Reshaping a minibinder against a Micromonospora response regulator

The target was a response regulator transcription factor from Micromonospora, possibly just one domain of the full protein.

Target sequence: EWEQVRQAHAELRGLLRRIDDPELRDRLDAVADRLVGAVNRPEGGATVPSTLSPRETDVLACVALGCTNADVADQLGLRPETVKSYLRSAMRKLGAHTRLEVVVAARRAGLLP

The site lay mainly along the target's first two helices, where hydrophobic side chains were bordered by charged ones. A 93-residue minibinder met this surface with its first and third helices.

Starting binder: SRREKLIEAIDIILELADLAQEYIERTGASPRSMRNIERFIRLVYRAKRRFEEGRGSPEVIAMMIQIIVALLQGEEDIEDELDALEEAIEALQ

Predicted complex (target, then binder):
Amino acid sequence: EWEQVRQAHAELRGLLRRIDDPELRDRLDAVADRLVGAVNRPEGGATVPSTLSPRETDVLACVALGCTNADVADQLGLRPETVKSYLRSAMRKLGAHTRLEVVVAARRAGLLP
Amino acid sequence: SRREKLIEAIDIILELADLAQEYIERTGASPRSMRNIERFIRLVYRAKRRFEEGRGSPEVIAMMIQIIVALLQGEEDIEDELDALEEAIEALQ
Repeated sequence: EWEQVRQAHAELRGLLRRIDDPELRDRLDAVADRLVGAVNRPEGGATVPSTLSPRETDVLACVALGCTNADVADQLGLRPETVKSYLRSAMRKLGAHTRLEVVVAARRAGLLP
Repeated sequence: SRREKLIEAIDIILELADLAQEYIERTGASPRSMRNIERFIRLVYRAKRRFEEGRGSPEVIAMMIQIIVALLQGEEDIEDELDALEEAIEALQ
């Protein structure tokens, strides 16, 4: 149901990185953050408290967009081994055993678009 | 609730549409682009009334985001997409 919205939101995020107007980009980013928050909120449930570090959150955001570990490393200025460590830590914290599971779990918890 | 979530989402879509309109105006929008964004905003309000009646769909939200993306990319030829959005809104149960 909401997966189509998440896919469309990911396309919007990709476009925003290419907008040359920094004031408009910042305003659009702020609204897009609120949209993903609304989309990922459980319809009748409480939000699970987050224990993810800022770096773990950054890594998972890239992974959710289809980035490889090498892509994440390049985007965040990290070594690929460091990306693997953050991903492993996030998986442990969210009880996920696969790359796909960690993205799904993070979305259910309201931590990702 | 699902209804509350859909209403929250479509209100945020209106904010995005307002920003997209501002962007188009700043970049020297053609009359075609101005007509298309104005039509889009009218369709969003029509959909919002349906959402408030409990007749909403995430698919409609996704279509609206896709149109916003096209507008921000400078696409002028989006009447077919607007027609599809209008049809989807009228089909809401």

Every structure and binding change described here was computed, and none was measured in the lab. Each mutant was built on, and compared with, the best design up to that point, called the parent. Residues belong to the binder unless marked as the target's.

1. If P58→L/I65→L were adopted, the prediction went, the parent would remain by far the better binder. In helix 3, L58 added target V5 and V39 to the proline's contacts, while L65 kept target A8 and L35. However, K5 and L6 lost touch with target W2, and R2 lost its salt bridge to target E43. The new side chains may have unsettled the start of helix 1.

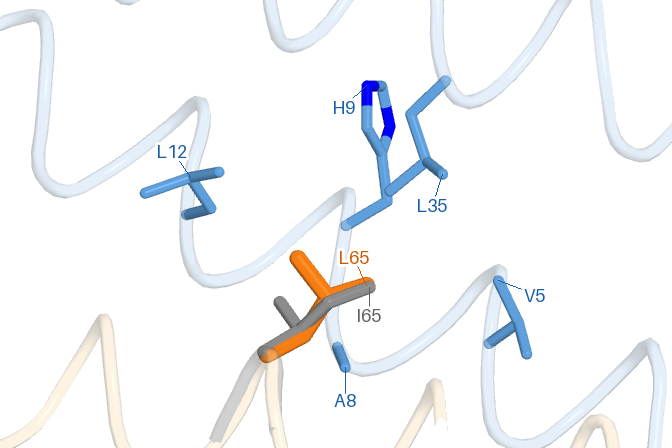
I65→L near target A8, L12 and L35, with the old side chain in gray, the new one in orange and target residues in blue. Throughout, dashed lines are the polar contacts of just the one model drawn; only those that persist from model to model count as bonds in the text.

2. Predicted binding of the E15→Q/A62→I mutant showed a large loss relative to the parent. In helix 1, the salt bridge from E15 to target R34 became a neutral hydrogen bond. I62 met target Q4 and V5 just as alanine had, so its branched bulk found no new partner and may have crowded the interface.

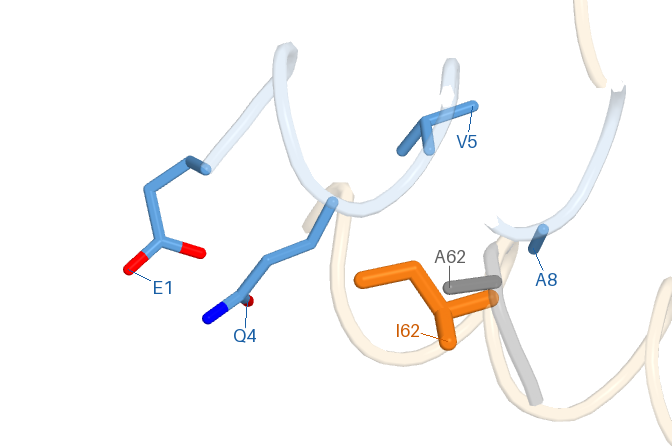
A62→I beside target Q4, V5 and A8.

3. The P58→M/I61→Y mutant's engagement with the target was expected to fade sharply. M58 traded target E1 for V5. Y61 reached beyond target V5 to L35 and V39 and hydrogen-bonded to target H9. Yet K5 lost target W2 and its hydrogen bond to the target V39 backbone. As in mutant 1, new contacts here seemed to come at the expense of helix 1.

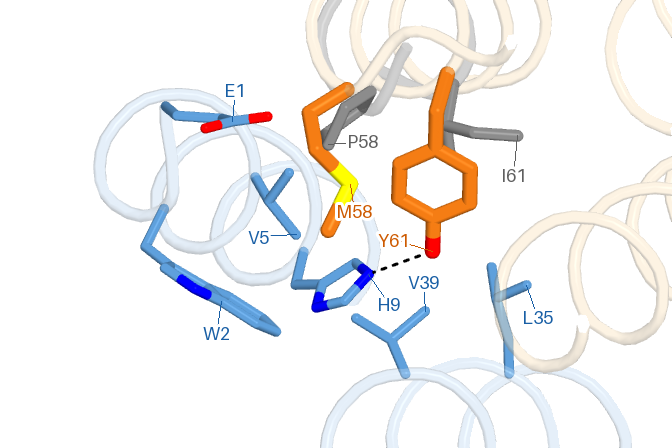
P58→M/I61→Y among target W2, V5, H9 and V39.

4. With E15→Q/A62→H in place, the target was predicted to be engaged less well than by the parent. Q15 again offered target R34 only a hydrogen bond, though it also touched target V31. H62 kept target Q4 but lost V5. Since mutant 2 shared E15→Q and fared worse, histidine appeared less disruptive than isoleucine at position 62.

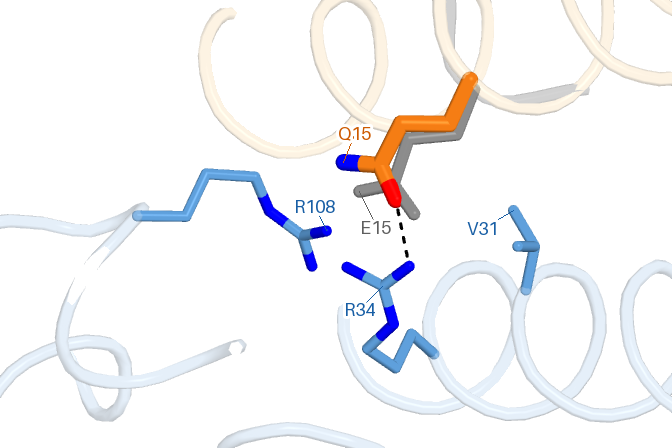
E15→Q next to target V31 and R34.

5. Predicted affinity following E8→K/L19→H turned out lower. K8 still lay against target A38, but a positive side chain could not keep the salt bridge to target R41. Further along helix 1, the more polar H19 retained target R27 and L28 but lost L24. Either change could have been responsible.

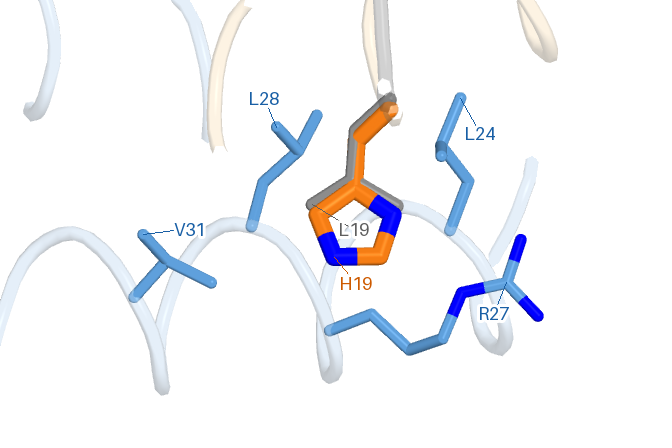
L19→H near target L24, R27 and L28.

6. Had K5→Q/Q73→I gone ahead, the parent would have been the better binder, according to the prediction. K5 had rested on target W2, A38 and V39 while hydrogen-bonding to the backbone of target V39 and R41. The shorter Q5 kept only the packing on W2, and its hydrogen bonds moved to target A38 and V39. I73 simply preserved the contact with target L15, making position 5 the likelier cause.

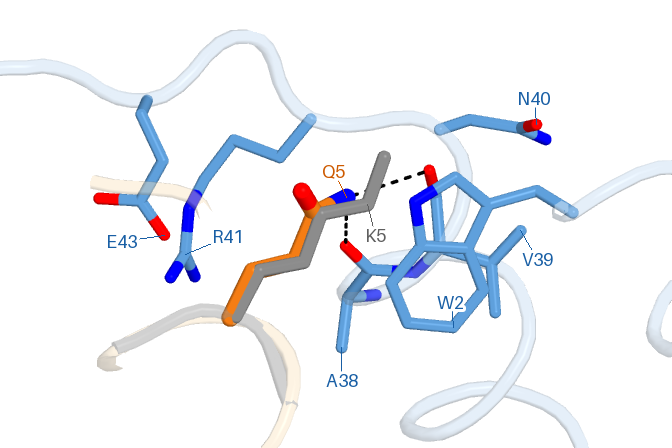
K5→Q beside target W2, A38, V39 and R41.

7. For the S1→N/L19→Y mutant, computed binding registered a loss against the parent. N1 preserved a hydrogen bond to target E43 that involved only backbone atoms. Y19 added target V31 to the leucine's contacts, but the salt bridges from R2 to target E43 and from R26 to target E23 disappeared. The ring may have been too large to sit without disturbing its neighbors.

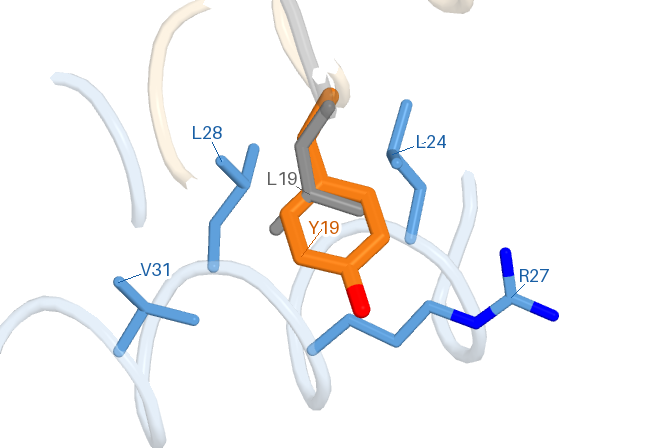
L19→Y among target L24, R27, L28 and V31.

8. The L19→W/Y23→I mutant's hold on the target was predicted to weaken. W19 kept the leucine's partners, and I23 stayed on target L24. Nearby, though, E22 lost its salt bridge to target R27, and R26 lost those to target D21 and E23. Rings at position 19 had now repeatedly accompanied losses, suggesting that leucine fitted better, although none was tested alone.

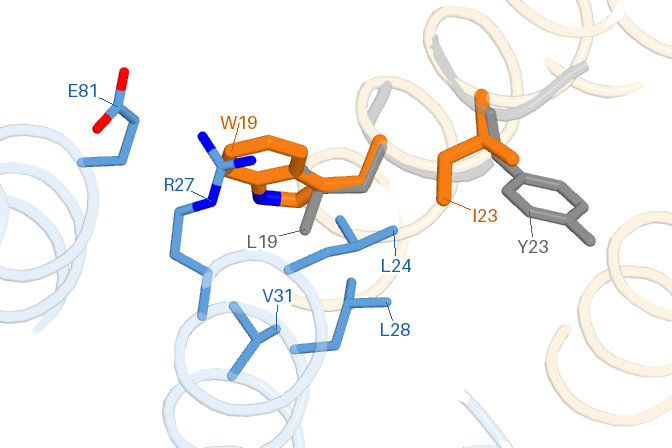
L19→W/Y23→I facing target L24, R27 and L28.

9. With E4→R/Q66→R in place, the modelled binder engaged the target better than the parent did. Position 4 only grazed target R41, before and after. In helix 3, Q66 had scarcely reached target A8 and E11, whereas the longer, positive R66 lay against A8 and formed a salt bridge with E11. That pairing was the plausible source of the gain, though it was not isolated. Both substitutions were carried forward in the new parent.

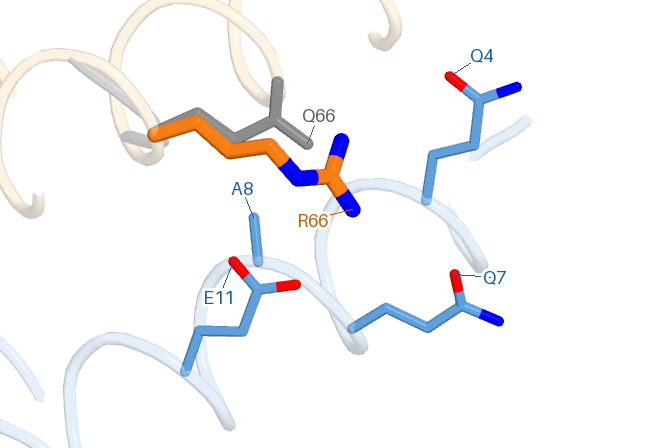
Q66→R near target A8 and E11.

10. Computed affinity after K5→Y/A9→L came out far lower. A9 had only brushed target L35, and L9 now reached target W2 and A38. Y5 gained target A38 but lost E43 and the hydrogen bond to the R41 backbone, while S1 also let go of target E43. Together with mutant 6, this suggested that lysine helped secure the target's loop, though L9 may have shared the blame.

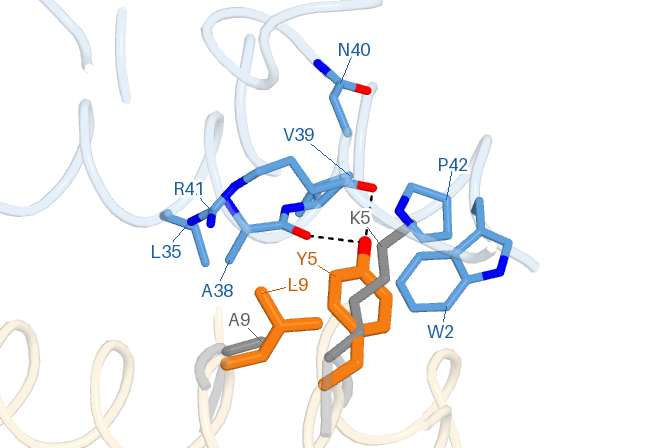
K5→Y/A9→L beside target W2, A38, V39 and R41.

11. If A9→V/I12→Y went ahead, the parent was predicted to be outperformed. V9 turned alanine's marginal contact into packing against target W2, L35 and V39. Y12 extended the isoleucine's contacts with target R34 and L35 to include V31 and A38, and neighboring I13 now met target L35. Together, the larger side chains apparently filled spare room along this largely hydrophobic face. This mutant became the parent.

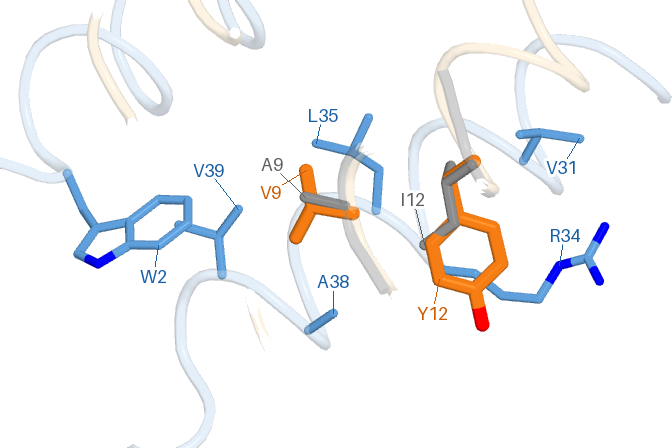
A9→V/I12→Y along target W2, V31, R34, L35, A38 and V39.

12. Modelled binding of the Y23→H/V69→T mutant was roughly at parity with the parent, which was retained. H23 kept target L24 but lost I19, and E22 and R26 slipped off target L24. In helix 3, T69, shaped like valine but more polar, kept target L15 and lost L12. These contacts appeared dispensable.

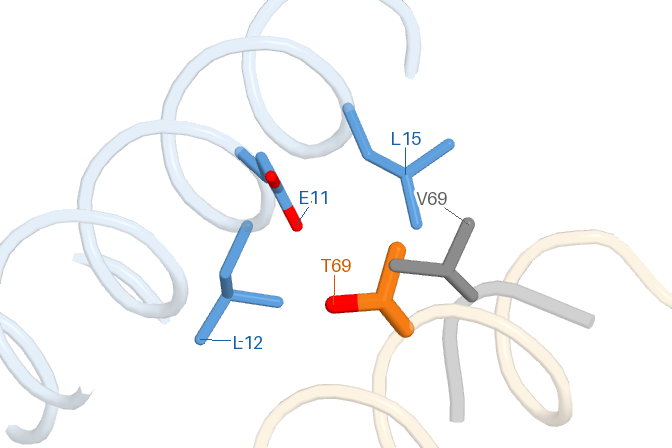
V69→T near target L12 and L15.

13. The R46→K/E81→P mutant's engagement with the target was expected to remain about steady. These positions, in helices 2 and 4, made no lasting contact with the target in either design, which probably explained the indifference. Neither substitution was kept.

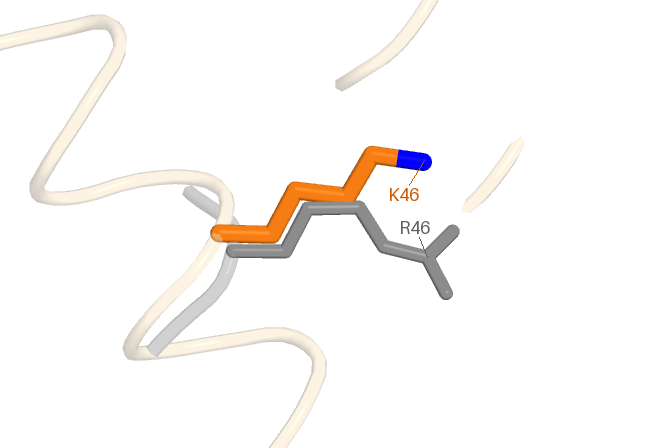
R46→K, with no target residue near enough to show.

14. With V69→T/Q73→E in place, the target was engaged about as well as by the parent in the prediction. T69 again lost target L12. E73 stayed against target L15 and added a salt bridge to target R18. Because mutant 12 had tolerated T69 without it, the new bridge seemed to add little, and the parent stood.

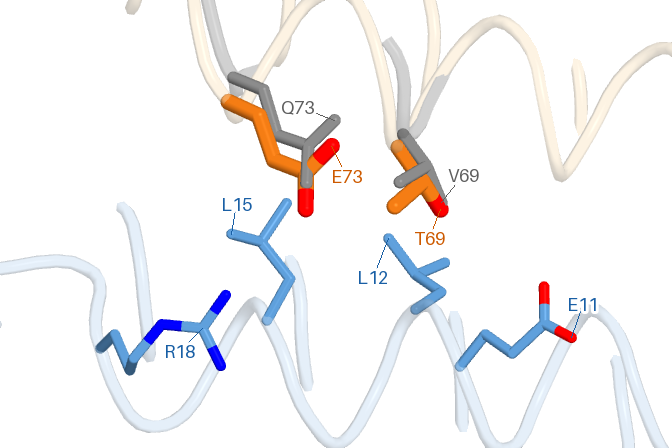
V69→T/Q73→E beside target L12, L15 and R18.

15. Predicted affinity following E8→D/L72→D fell steeply. The shorter D8 kept the salt bridge to target R41 but lost target A38. L72, in helix 3, had nestled against target L15 and L28, and D72 retained only L15. Placing a carboxylate among leucines strips it of water without offering a countercharge, which was probably the greater cost.

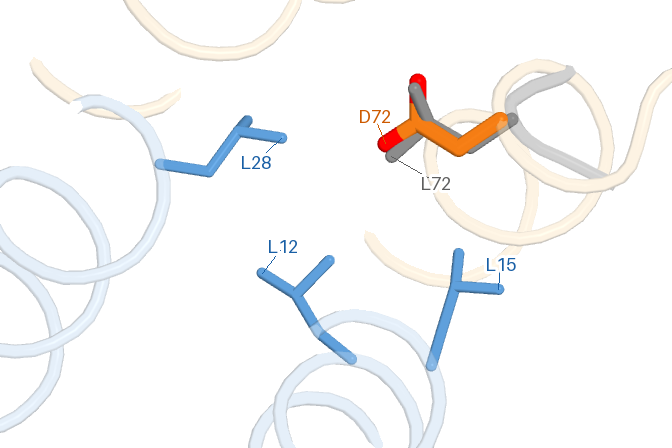
L72→D among target L12, L15 and L28.

16. Had L16→K/R66→K been adopted, the parent was expected to be much the better binder. L16 had sat against target L12 and V31, and R66 had paired with target E11. The mutant could not be placed reliably on the target, so its contacts were unknown. Lysine preserved the charge at position 66 but introduced one into a hydrophobic patch at position 16, the more suspect change.

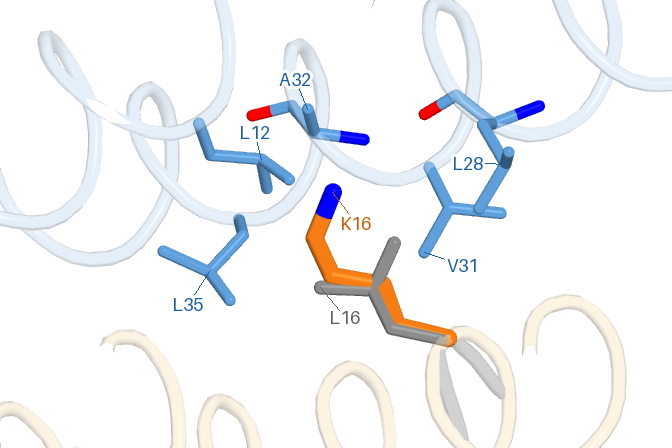
L16→K, laid onto the parent's pose, near target L12, L28 and V31.

17. For the Y23→H/A70→L mutant, computed binding was about level with the parent, which stayed in place. H23 again kept target L24 and lost I19, while position 70 made no stable contact with either side chain. E15 lost its salt bridge to target R34 without evident penalty, a caution against blaming that bridge alone for mutants 2 and 4.

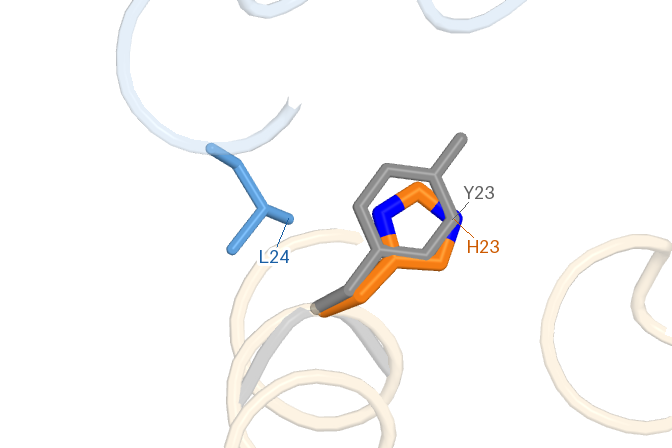
Y23→H next to target L24.

The best design overall was mutant 11, carrying E4→R/A9→V/I12→Y/Q66→R. It was predicted to bind far better than the starting design, with a confidently modelled interface.

Final binder: SRRRKLIEVIDYILELADLAQEYIERTGASPRSMRNIERFIRLVYRAKRRFEEGRGSPEVIAMMIRIIVALLQGEEDIEDELDALEEAIEALQ

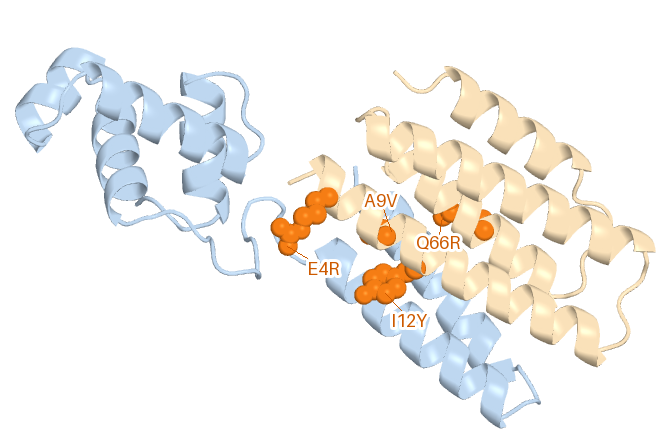
The final complex, with the target in pale blue, the binder in pale orange and the side chains changed from the start as orange spheres.

The predictions favored a hydrophobic center, with V9 and Y12 covering the target face from V31 to V39, and leucines at positions 16, 19 and 72 meeting target L12, L15, L28 and V31. Around it, they favored a long, positive K5 at the target's loop, an acidic E8 opposite target R41, and R66 opposite target E11. Helix 3 fared best with its original P58, I61, A62 and I65, while positions 23, 69 and 73 tolerated the polar replacements tried. The changes to avoid appeared to be charges at positions 16 and 72, rings at 19, extra bulk at 58, 61 and 62, and loss of the lysine at 5. Because substitutions were always tested in pairs, these preferences for individual positions remained inferences.